Nanobody side chains at the surface of a Vibrio DUF2190 family protein

The site on this DUF2190 family protein from Vibrio posed a problem of mixed chemistry. Aliphatic and aromatic side chains on its strands lay close to polar and charged groups, so a binder had to cover nonpolar surface without cutting those groups off from water or other partners. All structures and binding effects here were model predictions, and experiments might show otherwise.

Target sequence: MRKLYDGKSLTLKAPAGGVTKGKLIKFGDMVLLPAETAKQGEEFTGLFSGIYGDLAIDSGSTPQYAGEKAFLKDGTHELTTSATGNTHCGYFVTTDSEKALILQGLG

Starting nanobody sequence: QVQLVESGGGLVQAGGSLKVSCAASGRIGEDYVMAWFRQAPGKEREFVSGIILTFFTNYADSVKGRFTISRDNTKNTVSLQMDSLKPEDTAVYYCAAVSILGFGGRDAEDWAYWGQGTQVTVSS

Co-folded model of the target and the binder:
Amino acid sequence: MRKLYDGKSLTLKAPAGGVTKGKLIKFGDMVLLPAETAKQGEEFTGLFSGIYGDLAIDSGSTPQYAGEKAFLKDGTHELTTSATGNTHCGYFVTTDSEKALILQGLG
Amino acid sequence: QVQLVESGGGLVQAGGSLKVSCAASGRIGEDYVMAWFRQAPGKEREFVSGIILTFFTNYADSVKGRFTISRDNTKNTVSLQMDSLKPEDTAVYYCAAVSILGFGGRDAEDWAYWGQGTQVTVSS
Repeated sequence: MRKLYDGKSLTLKAPAGGVTKGKLIKFGDMVLLPAETAKQGEEFTGLFSGIYGDLAIDSGSTPQYAGEKAFLKDGTHELTTSATGNTHCGYFVTTDSEKALILQGLG
Repeated sequence: QVQLVESGGGLVQAGGSLKVSCAASGRIGEDYVMAWFRQAPGKEREFVSGIILTFFTNYADSVKGRFTISRDNTKNTVSLQMDSLKPEDTAVYYCAAVSILGFGGRDAEDWAYWGQGTQVTVSS
């Protein structure tokens, strides 16, 4: 992950399977971006706002413009443009050379 | 305490160019997404172009390749350079703003702050 705009975070205990730095997770009704890798039960910092680049995007998704809705693909760490069955987590921001997420992980 | 003030509108011949500018004051700074909307007579206000930070730009399909949005955070201004103007571009152009973390897309209802608008008229 690459930070483009400072956001806010929570300190939480890592769920079953742990967390990996820079891989988005669903945590209850939230979408969080772990700032560090942690094993199950260890504390980690989960970012819930800001702008971040170098995130995984589902290969079937092609964000077309900045401001397009972004969703976490259920059961994955990947962003998708598809709303059905997935969790809204913010908006894509794009240039010809860069794709990033405005993270809005608390709803 | 928060104001957006547009300037630079006017009458121009088709094929010509015009630059509109928006001065932001108060708490509107780099933490805000800035955009241009326009409203032609009898139509809804429509998204034209937006800028996030100084470099994430986007454009409605109808203006892509002809219009260029830019932002100067030192002067707290956003500008829209409009080239190859067509009569269909005739509208009141509005500057709009919303916080980055409250951003909700391209619908006019998702934007928190608005200027008074500046008239752009393109004659044949």

Residues were numbered sequentially along each chain, without an antibody numbering scheme. Initially, the binder's CDR2 loop lay against target Leu4, Ala66, Val93 and nearby residues, while CDR1 reached target Tyr5 and CDR3 stretched between target Tyr5 and Tyr65. Every replacement was made in the binder, and each mutant was built on and compared with the best design so far.

The first mutant, Phe56Val/Ile100Met, was expected to be a much weaker binder. Phe56 in CDR2 had covered target Leu4, Val93, Thr94, Thr95 and Glu98, while Ile100 in CDR3 had rested on target Tyr5 and Ile51. The mutant had no reliable binding mode. Valine offers less surface than phenylalanine and methionine is more flexible than isoleucine, so either could have loosened the packing.

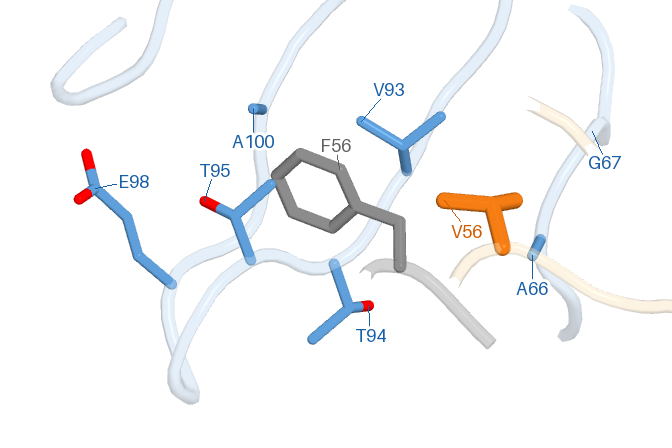
Phe56Val near target Val93, Thr94, Thr95 and Glu98, with the old side chain in gray, the new one in orange and target residues in blue. The close-ups each come from a single predicted structure, whose polar contacts are dashed; a bond that most other predictions lack is treated as absent in the text.

With Ile52His, predicted affinity decreased sharply. Ile52 in CDR2 had lain against target Val93, and the histidine mutant could not be placed on the target with confidence. A polar, rigid imidazole was probably a poor partner for this aliphatic surface.

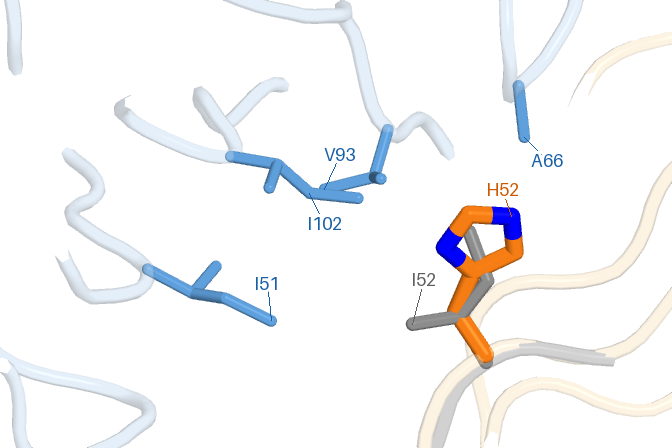
Ile52His laid onto the earlier design's pose, near target Val93 and Ile102.

Gly104Phe/Trp111Tyr made the modelled interface deteriorate severely, leaving the binding orientation uncertain. Both positions belonged to CDR3, where the Gly104 backbone had hydrogen-bonded to target Tyr91 and Trp111 had made no lasting target contact. A ring in place of glycine might have crowded the interface, or losing tryptophan might have unsettled the loop; the two effects could not be separated.

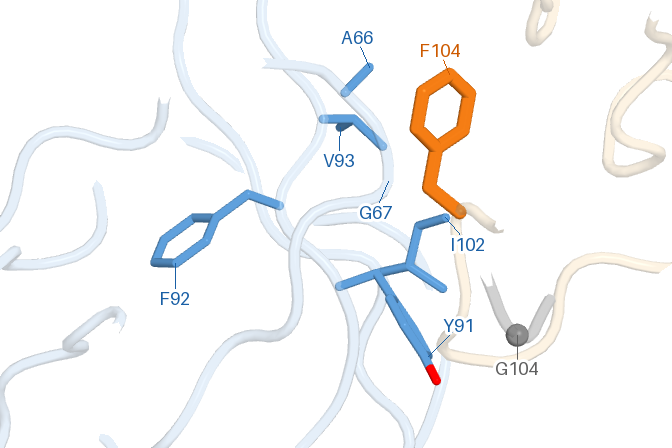
Gly104Phe laid onto the earlier design's pose, near target Gly67, Tyr91 and Val93.

The modelled interaction got much weaker with Arg106Pro. Arg106 in CDR3 had leaned on target Tyr65, and no dependable complex emerged without it. Proline cannot reach across an aromatic ring as arginine can, and its constrained backbone may also have distorted the loop.

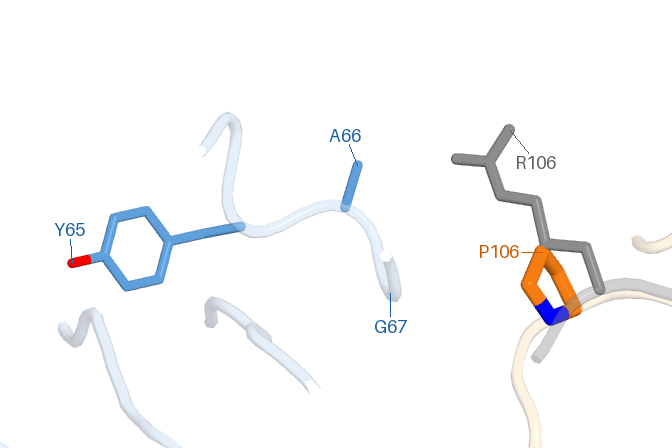
Arg106Pro beside target Tyr65, Ala66 and Gly67.

Phe103Tyr caused a large decrease in predicted affinity. Phe103 in CDR3 had nestled against target Gly67, Tyr91 and Ile102, with its backbone hydrogen-bonded to target Gln104. Adding just a hydroxyl left no well-defined binding mode, which suggested that the site lacked either room or a polar partner for it.

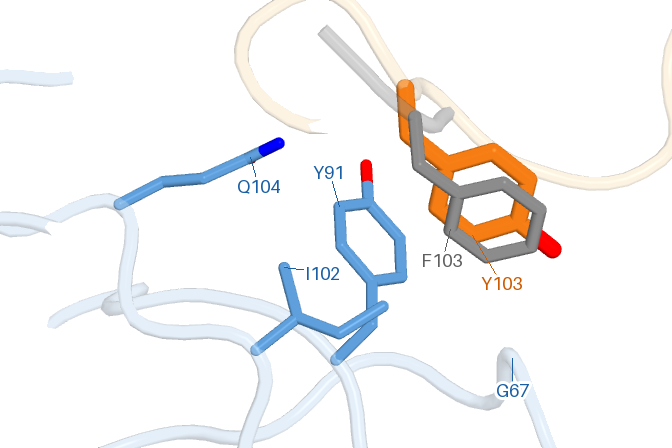
Phe103Tyr among target Gly67, Tyr91, Ile102 and Gln104.

The Gly105Ile mutant was expected to bind far more weakly. Gly105 in CDR3 had only grazed target Gly67 and Tyr91, yet with isoleucine the nanobody had no convincing placement. The loop may have needed glycine's small size or backbone freedom here.

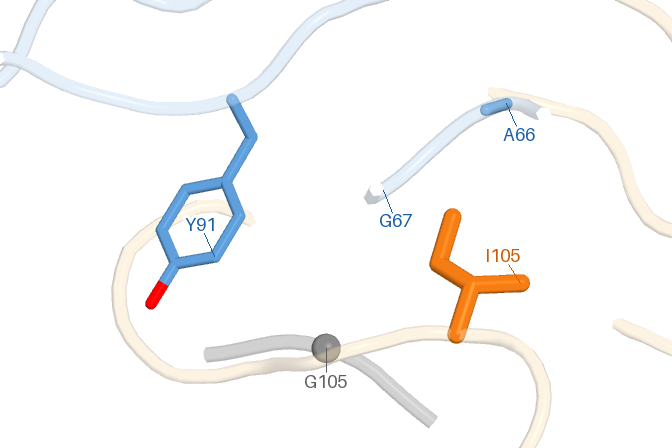
Gly105Ile near target Ala66, Gly67 and Tyr91.

For Phe103Leu/Gly104Arg, the modelled interface deteriorated greatly and no trustworthy arrangement remained. Leucine removed the flat ring that had met target Gly67, Tyr91 and Ile102, while arginine added bulk and charge where the binder's backbone had bonded to target Tyr91. Either could have been responsible. None of the mutants up to this point was carried forward.

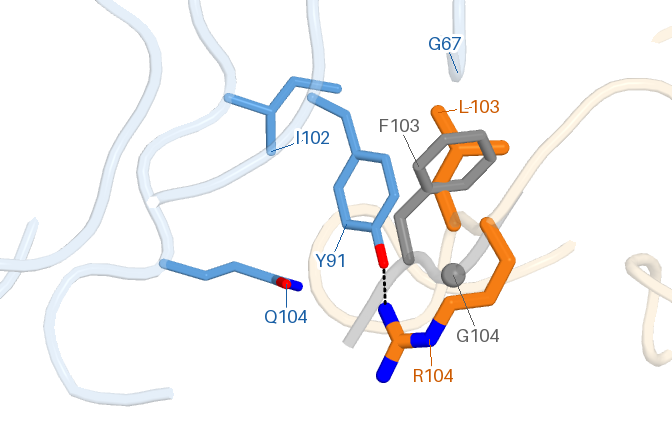
Phe103Leu/Gly104Arg near target Gly67, Tyr91, Ile102 and Gln104.

Leu53Val made the modelled interaction much weaker. Leu53 in CDR2 had only brushed target Leu4, Tyr5 and Ile51, so its contacts did not readily explain why the mutant lacked a credible binding mode. Valine's shorter reach and its branching next to the backbone may have mattered.

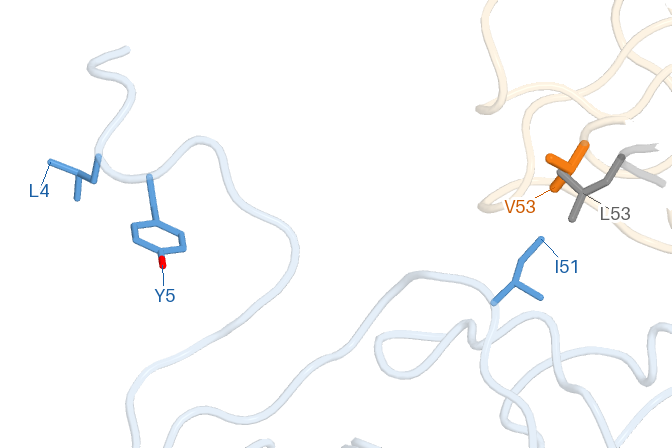
Leu53Val beside target Leu4, Tyr5 and Ile51.

With Leu101Glu, predicted affinity increased. Leu101 in CDR3 had lain against target Tyr5 and Ser49, whereas glutamate formed a salt bridge with target Lys8 and kept the backbone hydrogen bond to target Gln104. The binder's Ile100 also gained a backbone bond to that glutamine, although its Phe56 lost contact with target Glu98. Pairing with the lysine probably outweighed the lost nonpolar packing, and this mutant became the best design so far.

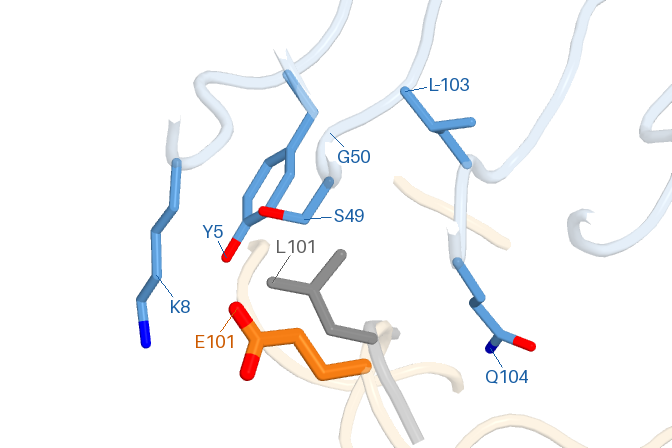
Leu101Glu near target Tyr5, Lys8, Ser49 and Gln104.

Leu53Phe was expected to give a weaker binder. In the Glu101 design, Leu53 sat against target Tyr5 and Ile51, and phenylalanine met the same residues. The larger ring thus found no new partner and may have fitted less comfortably than leucine.

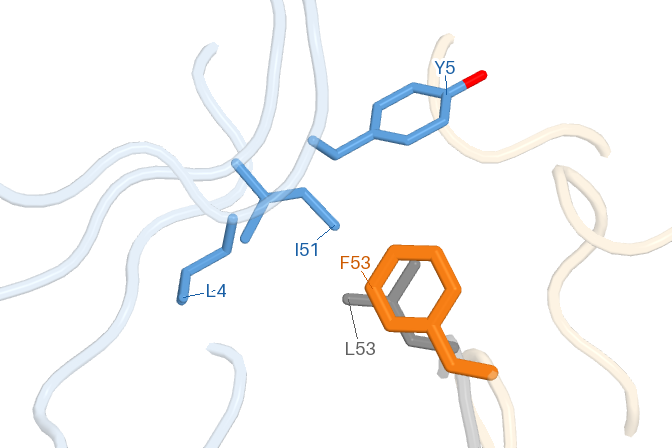
Leu53Phe beside target Leu4, Tyr5 and Ile51.

The modelled interface deteriorated markedly with Gly105Ser. Glycine's light touch on target Gly67 and Tyr91 gave way to a serine with no persistent target contact. Elsewhere, binder Ile52 reached target Ile102, and the backbone bond from binder Gly104 to target Tyr91, which came and went between designs, reappeared. These contacts did not account for the decline, but the serine and isoleucine results together suggested a need for glycine itself.

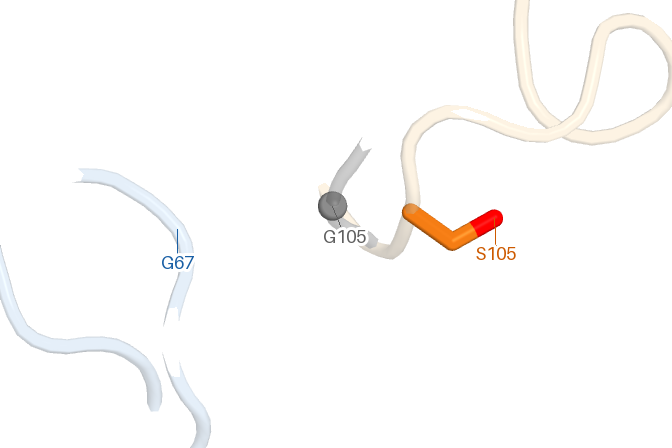
Gly105Ser near target Gly67.

Predicted affinity decreased steeply for Leu53Trp. Where leucine had fitted against target Tyr5 and Ile51, tryptophan left the position of the whole nanobody in doubt. Its indole was probably too bulky for a place that had already disfavored phenylalanine.

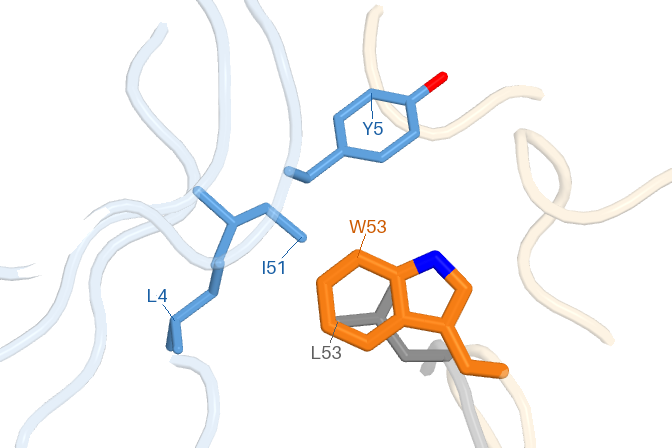
Leu53Trp beside target Leu4, Tyr5 and Ile51.

Glu30Asp/Phe55Arg made the modelled interaction stronger. In CDR1, Asp30 settled against target Tyr5, which glutamate had only skimmed. In CDR2, Phe55 had lacked a regular partner, whereas arginine formed a salt bridge with target Glu98, albeit near the like charge of target Arg2. Binder Phe56 also regained contact with target Glu98, and binder Gly104 bonded to target Tyr91. Neither replacement was tested alone, so the gain belonged to the pair, and both were carried forward.

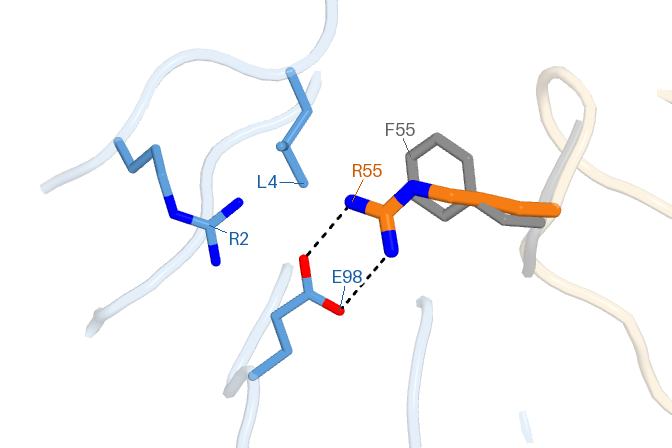
Phe55Arg near target Arg2, Leu4 and Glu98.

Asp30Asn left predicted affinity essentially unchanged. The similarly sized but neutral asparagine made only glancing contact with target Tyr5, suggesting that neither the charge nor the closer packing of aspartate was critical. Asp30 stayed in the best design so far.

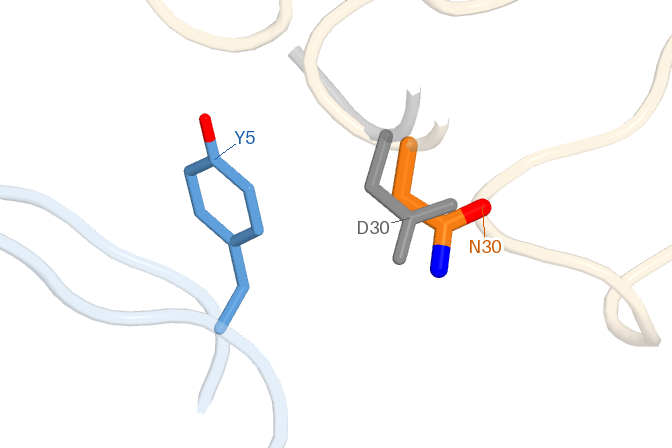
Asp30Asn beside target Tyr5.

The Asp30Glu/Ile100Arg mutant was expected to be a far weaker binder. Asp30 had touched target Tyr5, and Ile100 had covered target Tyr5 and Ile51 while its backbone bonded to target Gln104. No reliable complex was obtained. Glu30 had been tolerated earlier, and arginine would have put a charge on largely nonpolar surface, but the replacements were not examined separately in this background.

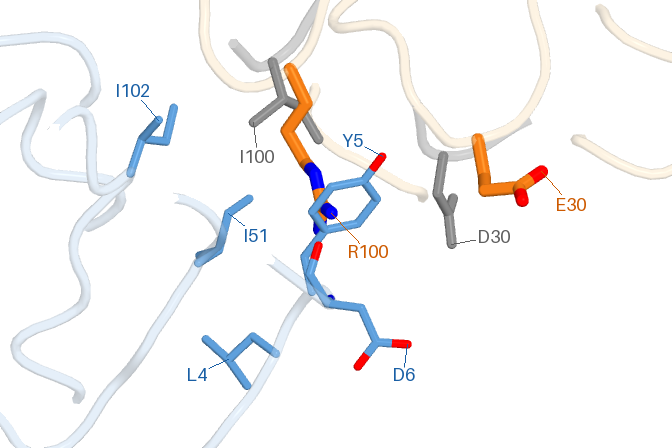
Asp30Glu/Ile100Arg laid onto the earlier design's pose, near target Leu4, Tyr5, Asp6 and Ile51.

With Ile52Val, the modelled interface improved. Valine, one carbon smaller, preserved the packing against target Val93 and Ile102. Binder Phe56 added contacts with target Thr95 and Ala100, and binder Asp31 packed against target Tyr5. Unlike histidine, valine kept the position aliphatic, and its smaller size may have let neighboring residues settle closer. This mutant became the best design so far.

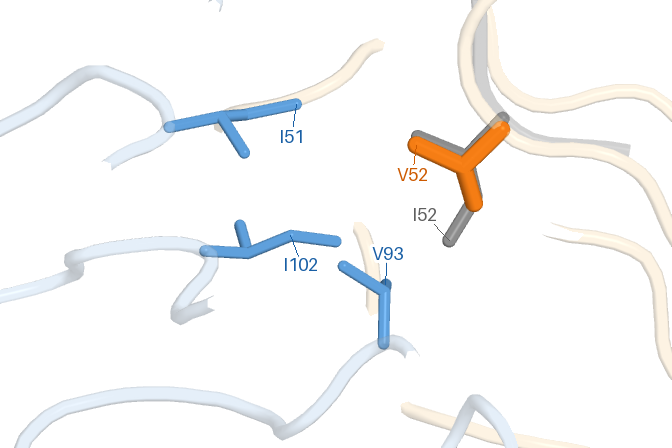
Ile52Val near target Ile51, Val93 and Ile102.

For Leu53Tyr, the modelled interaction got much weaker. Leucine had by then packed against target Leu4, Tyr5 and Ile51, while tyrosine only grazed target Leu4 and Ile51. Binder Asp31 lost its hydrogen bond to target Tyr5, and a new contact between binder Ile100 and target Gly50 evidently did not compensate. With valine and the other rings also disfavored, the site appeared to select leucine's particular shape.

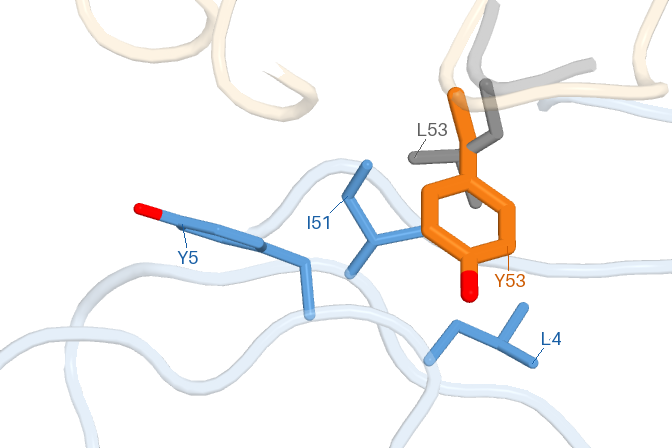
Leu53Tyr beside target Leu4, Tyr5 and Ile51.

The best design overall carried Glu30Asp/Ile52Val/Phe55Arg/Leu101Glu. It was expected to be a much stronger binder than the starting nanobody, and its interface was predicted with confidence.

Final nanobody sequence: QVQLVESGGGLVQAGGSLKVSCAASGRIGDDYVMAWFRQAPGKEREFVSGIVLTRFTNYADSVKGRFTISRDNTKNTVSLQMDSLKPEDTAVYYCAAVSIEGFGGRDAEDWAYWGQGTQVTVSS

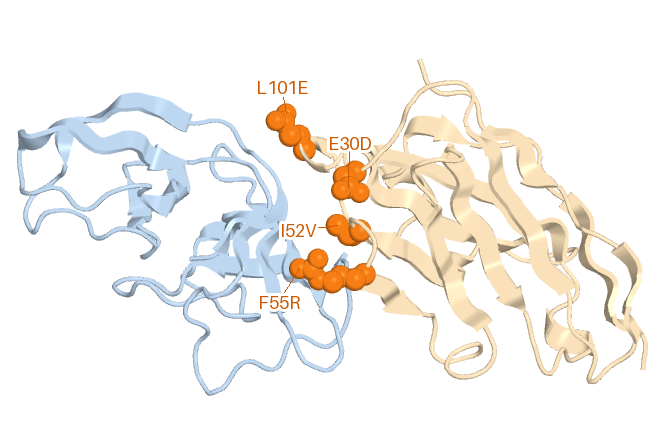
The whole final complex, with the target in pale blue, the binder in pale orange and side chains that differ from the start as orange spheres.

Overall, the predictions favored closely fitted nonpolar side chains accompanied by complementary charges. In the binder's CDR2, they favored a small aliphatic Val52 against target Val93 and Ile102, and Leu53 against target Leu4, Tyr5 and Ile51. In CDR3, they favored the unsubstituted ring of Phe103 against target Gly67, Tyr91 and Ile102, with backbone bonds from binder Glu101 and Phe103 to target Gln104. The binder's broadly packed Phe56, its Ile100 and its Gly104 also appeared worth keeping, although each was replaced only in double mutants.

Among the binder's polar residues, the clearest predicted benefit came from acidic Glu101 facing target Lys8. Arg55 facing target Glu98 was favored together with Asp30, for which asparagine served about equally well. Asp31 hydrogen-bonded to target Tyr5, while Asn58 and Arg106 covered target Tyr65. In the binder, the predictions disfavored histidine at 52, valine or aromatic rings at 53, a ring hydroxyl at 103, even a small side chain at 105, and proline at 106.